The surface this nanobody covered on DnrO, a protein from Alphaproteobacteria, was a pair of helices and the loop joining them, with acidic side chains surrounding a hydrophobic patch.

The target: MTALALCLVLGQPALAAGPHAHEGPTATTRPQLDHGKKWPTDDVLRRGMNDISLAMRQSLGPIHSNVFTSARYEALAARIQAQVDDVVGNCKLPEQADQQLHLVLEQIIDGAARMKSGTGRDEGAIKIVRALAQYGEYFDHAGWQPLKH

The starting nanobody: QVQLVESGGGLVQPGGSLRLSCAASGSLFRLRANGWYRQAPGKQRELVAHISYNGNTNYADSVKGRFTISRDNAKNTVYLQMNSLKPEDTAVYYCNEGRNGYDGSRAGDPSIYTSWGQGTQVTVSS

We number each chain sequentially, without an antibody scheme. At the start, the binder's CDR1 lay along the target helix bearing H102 and E106, CDR2 met the helix bearing D85, and CDR3 reached across both. All structures and outcomes here were computed, and none was measured. Each step made swaps in the parent, the best design so far, and was compared with it.

## Step 1: Two CDR3 neighbours

R99Y+N100Q was predicted to impair binding. Binder R99 had formed a salt bridge with target D98, while N100 only brushed target G89. The variant could not be placed reliably. Losing the charge pair is a plausible cause, though the swaps were not separated.

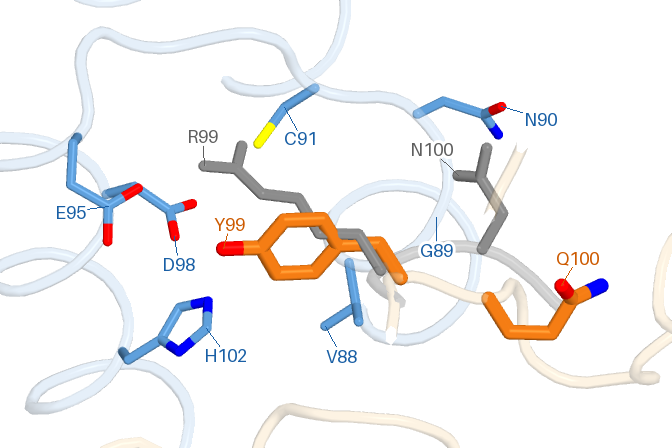
R99Y+N100Q is overlaid on the parent's pose near target G89 and D98, with old side chains gray, new ones orange and target residues blue. The close-ups each come from a single predicted structure, whose polar contacts are dashed; only those that persist from model to model count as bonds in the text.

## Step 2: Position 30

R30G ranked lower. In CDR1, the arginine had rested against target E106 and paired with D110. Glycine offers neither reach nor charge, and the binder's position became uncertain, suggesting that this acidic stretch favored a positive partner.

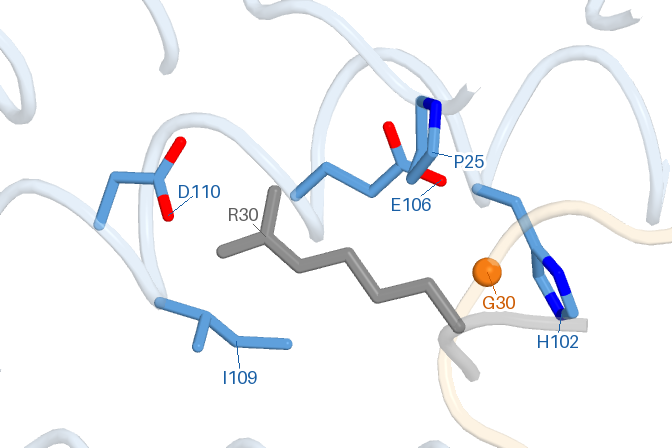
R30G is overlaid on the parent's pose near target E106 and D110.

## Step 3: CDR1 and CDR2 together

With R30L+L31Y+Y53K, the nanobody was far less likely to bind, by the model. Besides R30's salt bridge, this disturbed L31, nestled among target H102, L105, E106 and I109, and Y53, which hydrogen-bonded to target Q81 and D85 and covered V88. No dependable pose emerged, and we cannot divide the blame.

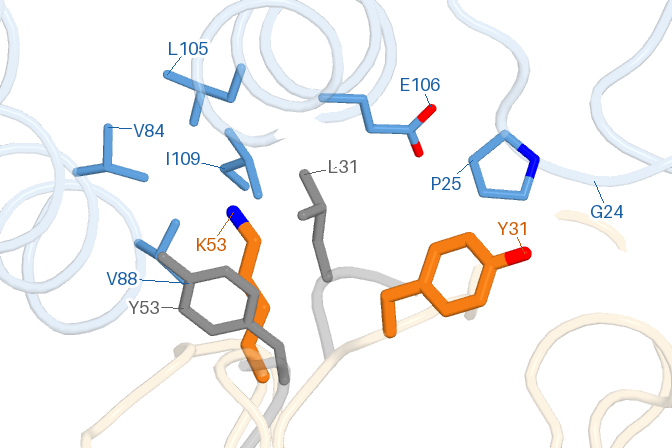
L31Y and Y53K are overlaid on the parent's pose near target V88, L105 and I109.

## Step 4: Two tyrosines and an arginine

Y53F+R99M+Y102K ranked about level with the parent, but in a different pose. Without a hydroxyl, F53 gave up the hydrogen bonds and lay against target V88 and H102. M99 lost the salt bridge to target D98, and K102 moved against that aspartate, away from the tyrosine's site at D85 and G89. The rearrangement may have offset the losses. We kept the parent.

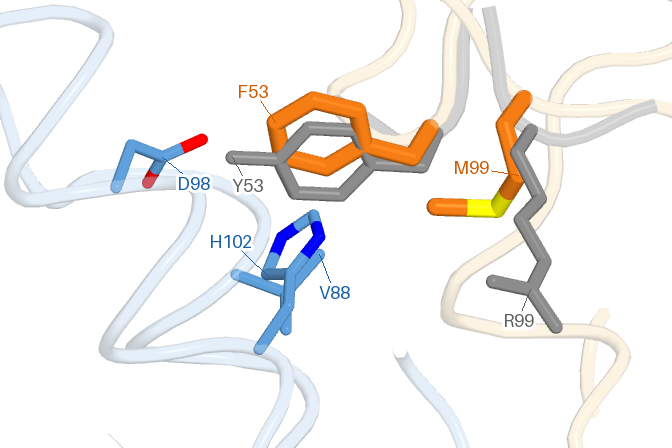
Y53F and R99M appear near target V88, D98 and H102, with the old binder overlaid on the new pose.

## Step 5: Position 28

L28R was expected to enhance affinity greatly. The CDR1 leucine had touched only target Q99. Arginine kept that contact, extended along target H102 and L103, and formed a salt bridge with E106. A long chain with a positive tip seemed to suit this acidic helix, and the variant became the parent.

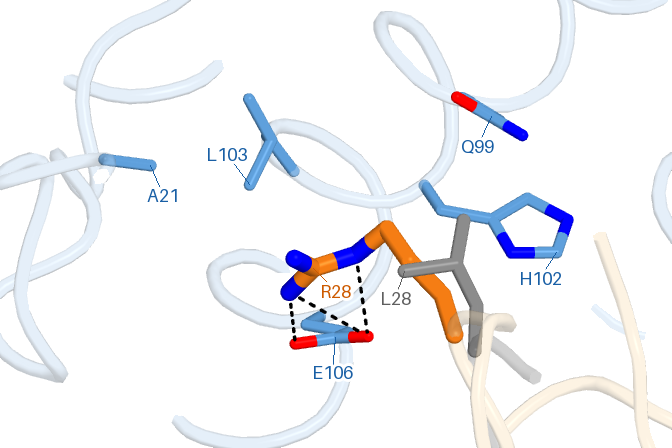
L28R is shown with target Q99, H102, L103 and E106.

## Step 6: Positions 32 and 53

R32L+Y53H ranked far lower. Binder R32 had paired with target E95 and D98 and leaned on H102. Leucine cannot pair with acids, and the shorter histidine probably could not reproduce Y53's bonds to target Q81 and D85. With no trustworthy pose, either swap could be responsible.

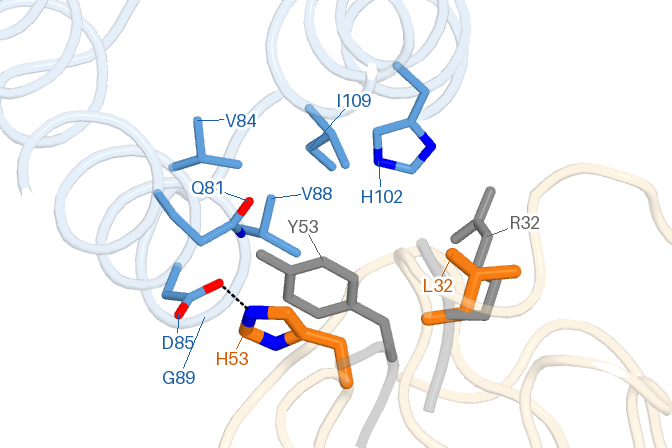
R32L+Y53H is overlaid on the parent's pose near target Q81, D85 and H102.

## Step 7: Methionine and lysine

The prediction for L31M+N54K was severely impaired binding. Methionine kept the leucine's neighbours, and in CDR2, K54 made a salt bridge with target D85, which the asparagine had just grazed. However, binder Y53 lost its hydrogen bond to target Q81. Perhaps lysine crowded the tyrosine. Either way, a new salt bridge did not guarantee a gain.

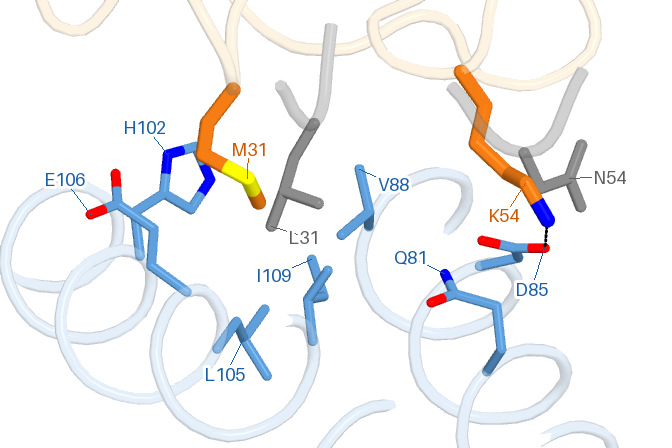
L31M+N54K is shown with target Q81, D85, L105 and I109.

## Step 8: Position 31 and CDR3

L31W+D103T+T114D was predicted to improve binding. Tryptophan retained target H102, L105, E106 and I109 and also reached V88 on the other helix. The CDR3 swaps had no lasting target contact before or after. Meanwhile, binder R30 took over the E106 salt bridge from R28, which left target L103 and hydrogen-bonded to H102.

Fuller coverage of the hydrophobic patch by the larger ring is the likeliest explanation, though it was never isolated. All three swaps were carried forward.

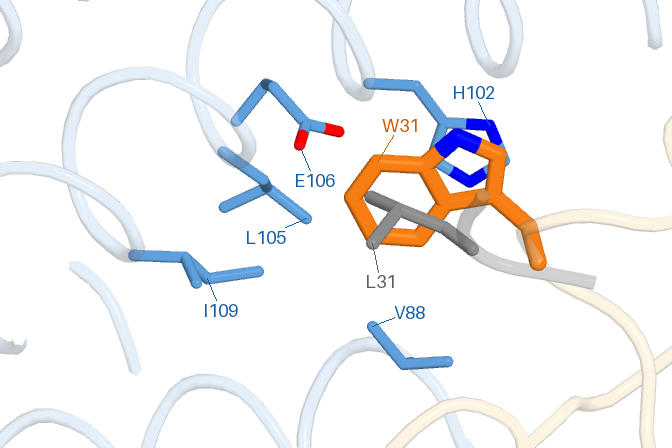
L31W is shown with target V88, H102, L105, E106 and I109.

## Step 9: Positions 28 and 102

R28G+Y102E left expected affinity about unchanged. Glycine gave up the arginine's contacts with target Q99 and H102. The glutamate still lay against target D85, as the tyrosine had, but brought like charges together. The contacts do not explain why this cost so little. The parent stayed.

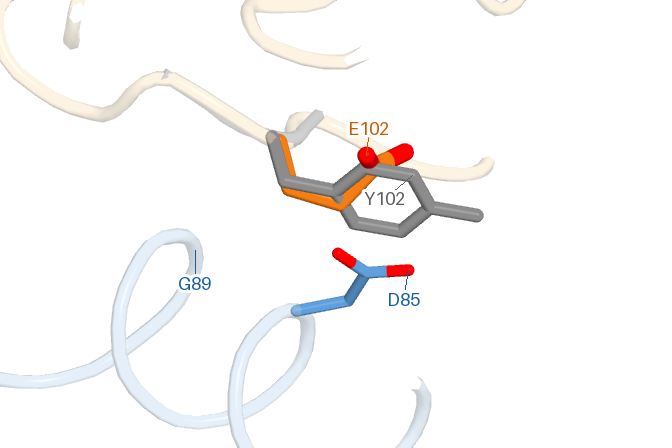
Y102E appears near target D85 and G89, with the old binder overlaid on the new pose.

## Step 10: A swap in each CDR

By the model, R28P+Y53H+Y102L was much less likely to bind. The replaced residues had held target Q99 and H102, Q81 and V88, and D85, respectively. Proline also restricts the backbone, so the loop's shape may have suffered. The complex was too uncertain to reveal new contacts.

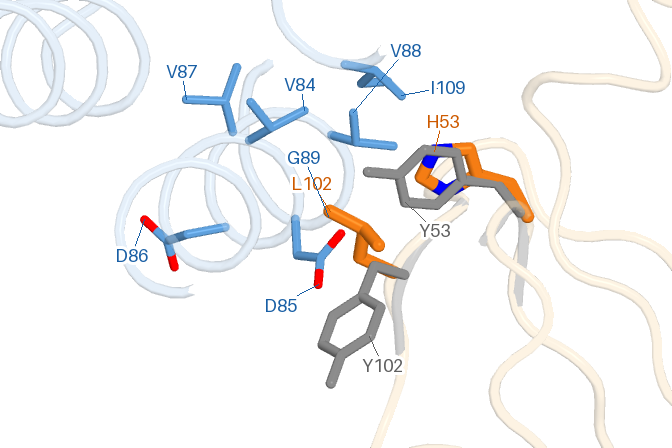
Y53H and Y102L are overlaid on the parent's pose near target D85, V88 and G89.

## Step 11: Serine at 102

Y102S ranked below the parent. The tyrosine had rested on target D85, whereas serine merely skimmed G89, and binder R28 lost its hydrogen bond to target H102. Serine keeps a hydroxyl, so this suggests that the ring's size and reach mattered.

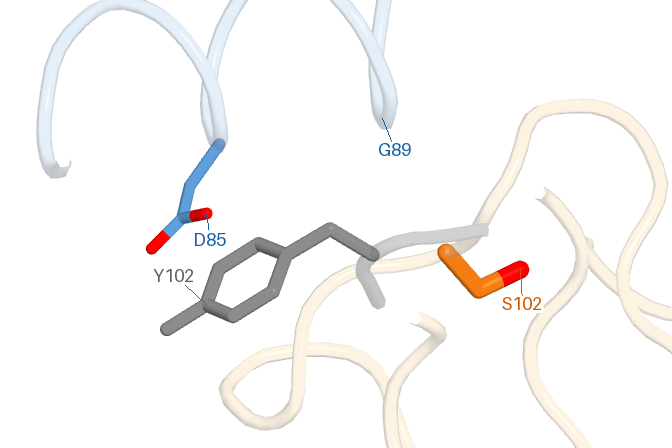
Y102S is shown with target D85 and G89.

## Step 12: Positions 28 and 56

R28G+N56S was expected to enhance affinity. Glycine again dropped the contacts with target Q99 and H102, and CDR2 position 56 stayed clear of the target throughout. The contacts therefore do not explain the gain. Perhaps the arginine mattered less once binder R30 held target E106. Neither swap was tested alone, and both entered the parent.

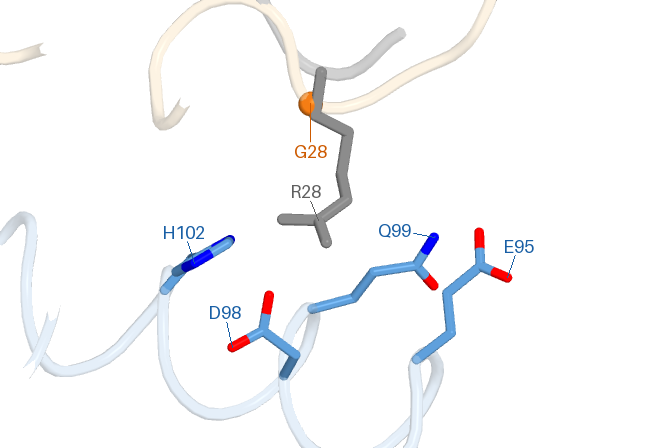
R28G is shown with target E95, D98, Q99 and H102.

## Step 13: Positions 52 and 102

S52T+Y102E was predicted to impair binding sharply. Neither serine nor threonine at CDR2 position 52 engaged the target. The glutamate left target D85, coming only lightly against G89 and N90. Binder R99 and N100 also lost hydrogen bonds to the backbone of target L93 and C91, respectively, suggesting a wider loosening of CDR3.

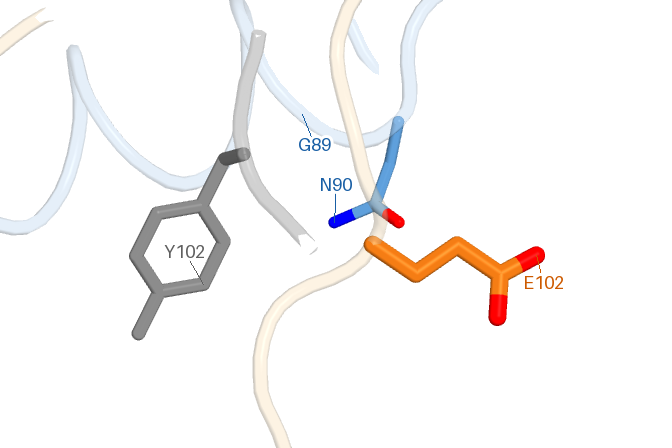
Y102E appears near target G89 and N90, with the old binder overlaid on the new pose.

## Step 14: Position 27

S27N made no clear difference to predicted binding. The CDR1 serine had only grazed target E95 and Q99, and asparagine made no persistent contact. Little seemed to depend on this edge position, and we kept serine.

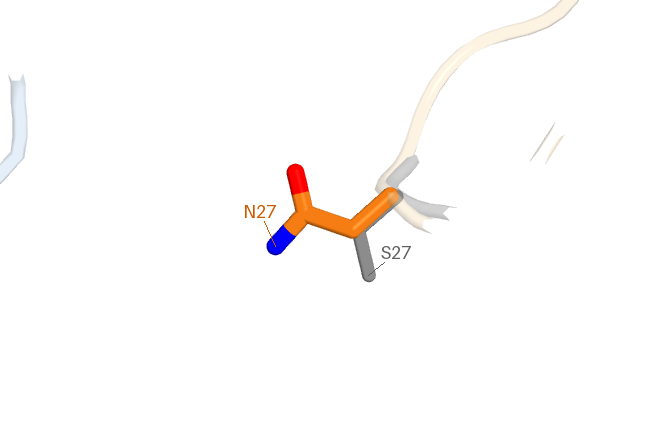
S27N is shown with the old binder overlaid on the new pose and no target residue close enough to draw.

## Step 15: Two acids in CDR3

Y102E+S105D ranked far below the parent. Position 102 lost its hold on target D85, and binder position 105 remained out of contact. The backbone hydrogen bond between binder G101 and target V88 also disappeared. Added negative charge may have pushed the loop from this acidic surface.

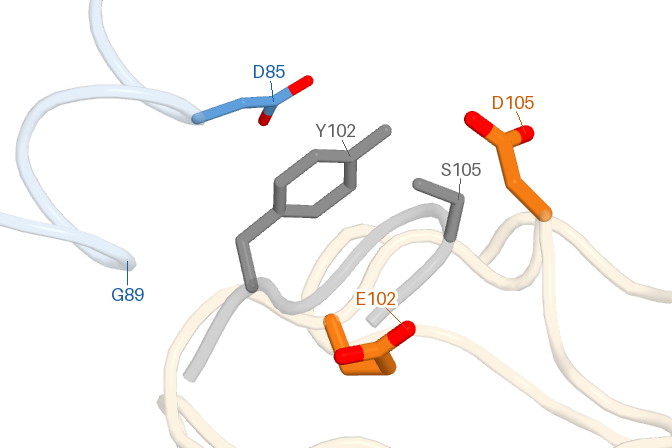
Y102E+S105D is shown with target D85 and G89.

## Step 16: Glutamate at 102

Y102E alone was expected to reduce affinity. The ring's contact with target D85 gave way to a carboxylate near that aspartate. Repulsion probably contributed, but uncharged serine had also ranked lower, so losing the ring seems the common cause. In hindsight, R28G may have masked this cost in step 9.

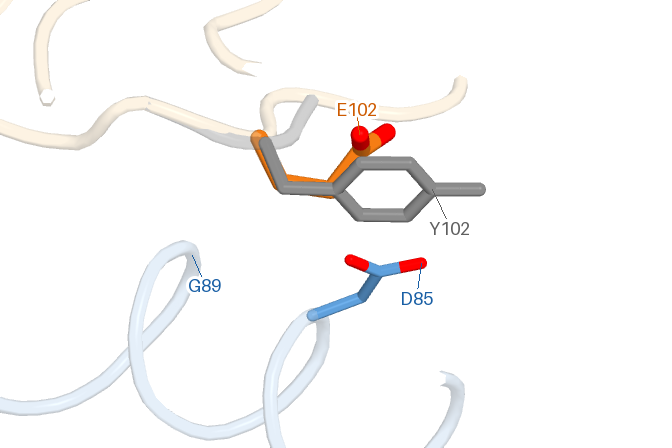
Y102E is shown with target D85 and G89.

## Step 17: CDR1 and CDR3 together

R30F+Y102Q+R106P was far less likely to bind, by the model. F30 lost the salt bridge to target E106, Q102 slipped from D85 to a glancing contact with G89, and P106 gave up the arginine's light touch on target G89 and N90. The pose shifted, and binder R99 and N100 lost their bonds to the backbone of target L93 and V88. Any of the swaps could have contributed.

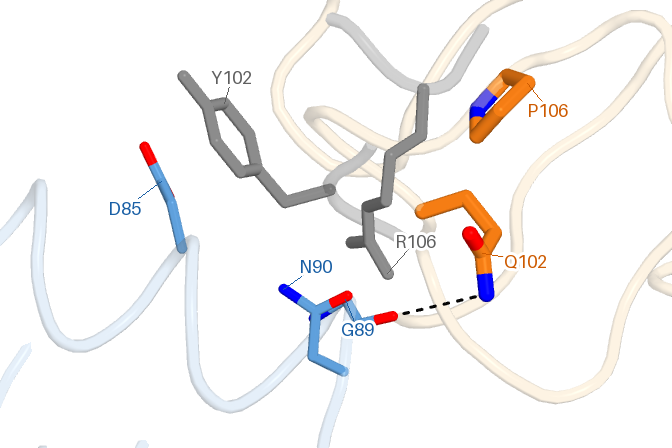
Y102Q and R106P are shown with target D85, G89 and N90.

## Step 18: Positions 98 and 102

G98A+Y102E was predicted to impair binding. Binder position 98 in CDR3 touched the target in neither form, while the glutamate left target D85 and just reached G89. Binder R99 and N100 again lost their bonds to the backbone of target L93 and V88. Since Y102E alone also ranked lower, alanine need not be the cause.

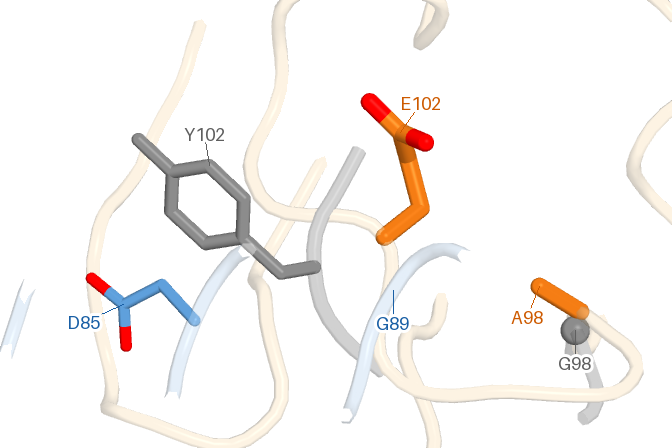
G98A+Y102E is shown with target D85 and G89.

## What this target wants

The best design came from step 12 and carried L28G+L31W+N56S+D103T+T114D. It ranked far above the start, with a confidently predicted interface.

Its sequence: QVQLVESGGGLVQPGGSLRLSCAASGSGFRWRANGWYRQAPGKQRELVAHISYNGSTNYADSVKGRFTISRDNAKNTVYLQMNSLKPEDTAVYYCNEGRNGYTGSRAGDPSIYDSWGQGTQVTVSS

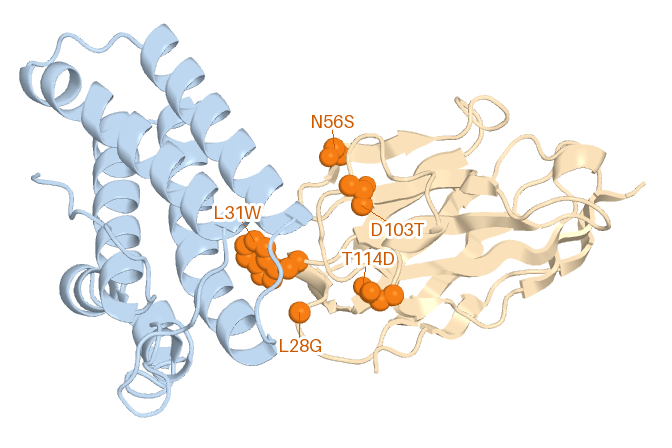
The final complex has the target in pale blue, the binder in pale orange and side chains that differ from the start as orange spheres.

The predictions favor a large hydrophobic residue at binder position 31, where tryptophan spanned target V88, H102, L105, E106 and I109. Beside it they favor arginine at 30, pairing with target E106. At 28, arginine helped early, but its contacts later proved dispensable.

On the other helix, the favored arrangement had binder Y53 hydrogen-bonding to target Q81 and D85 and covering V88, the short, polar N54 bonding to D85, and the ring of Y102 resting on that same aspartate. Binder R99, N100 and G101 secured CDR3 through hydrogen bonds to the backbone of target V88, C91 and L93, with N100 also bonding to K92.

The predictions argue against removing the arginine at 30, putting a small or acidic residue at 102, or loosening those CDR3 hydrogen bonds. They also counsel caution in replacing Y53, although it was only ever changed alongside other residues. Even on this acidic surface, a new positive charge was no sure gain: the design with lysine at 54 made its salt bridge and still ranked far lower.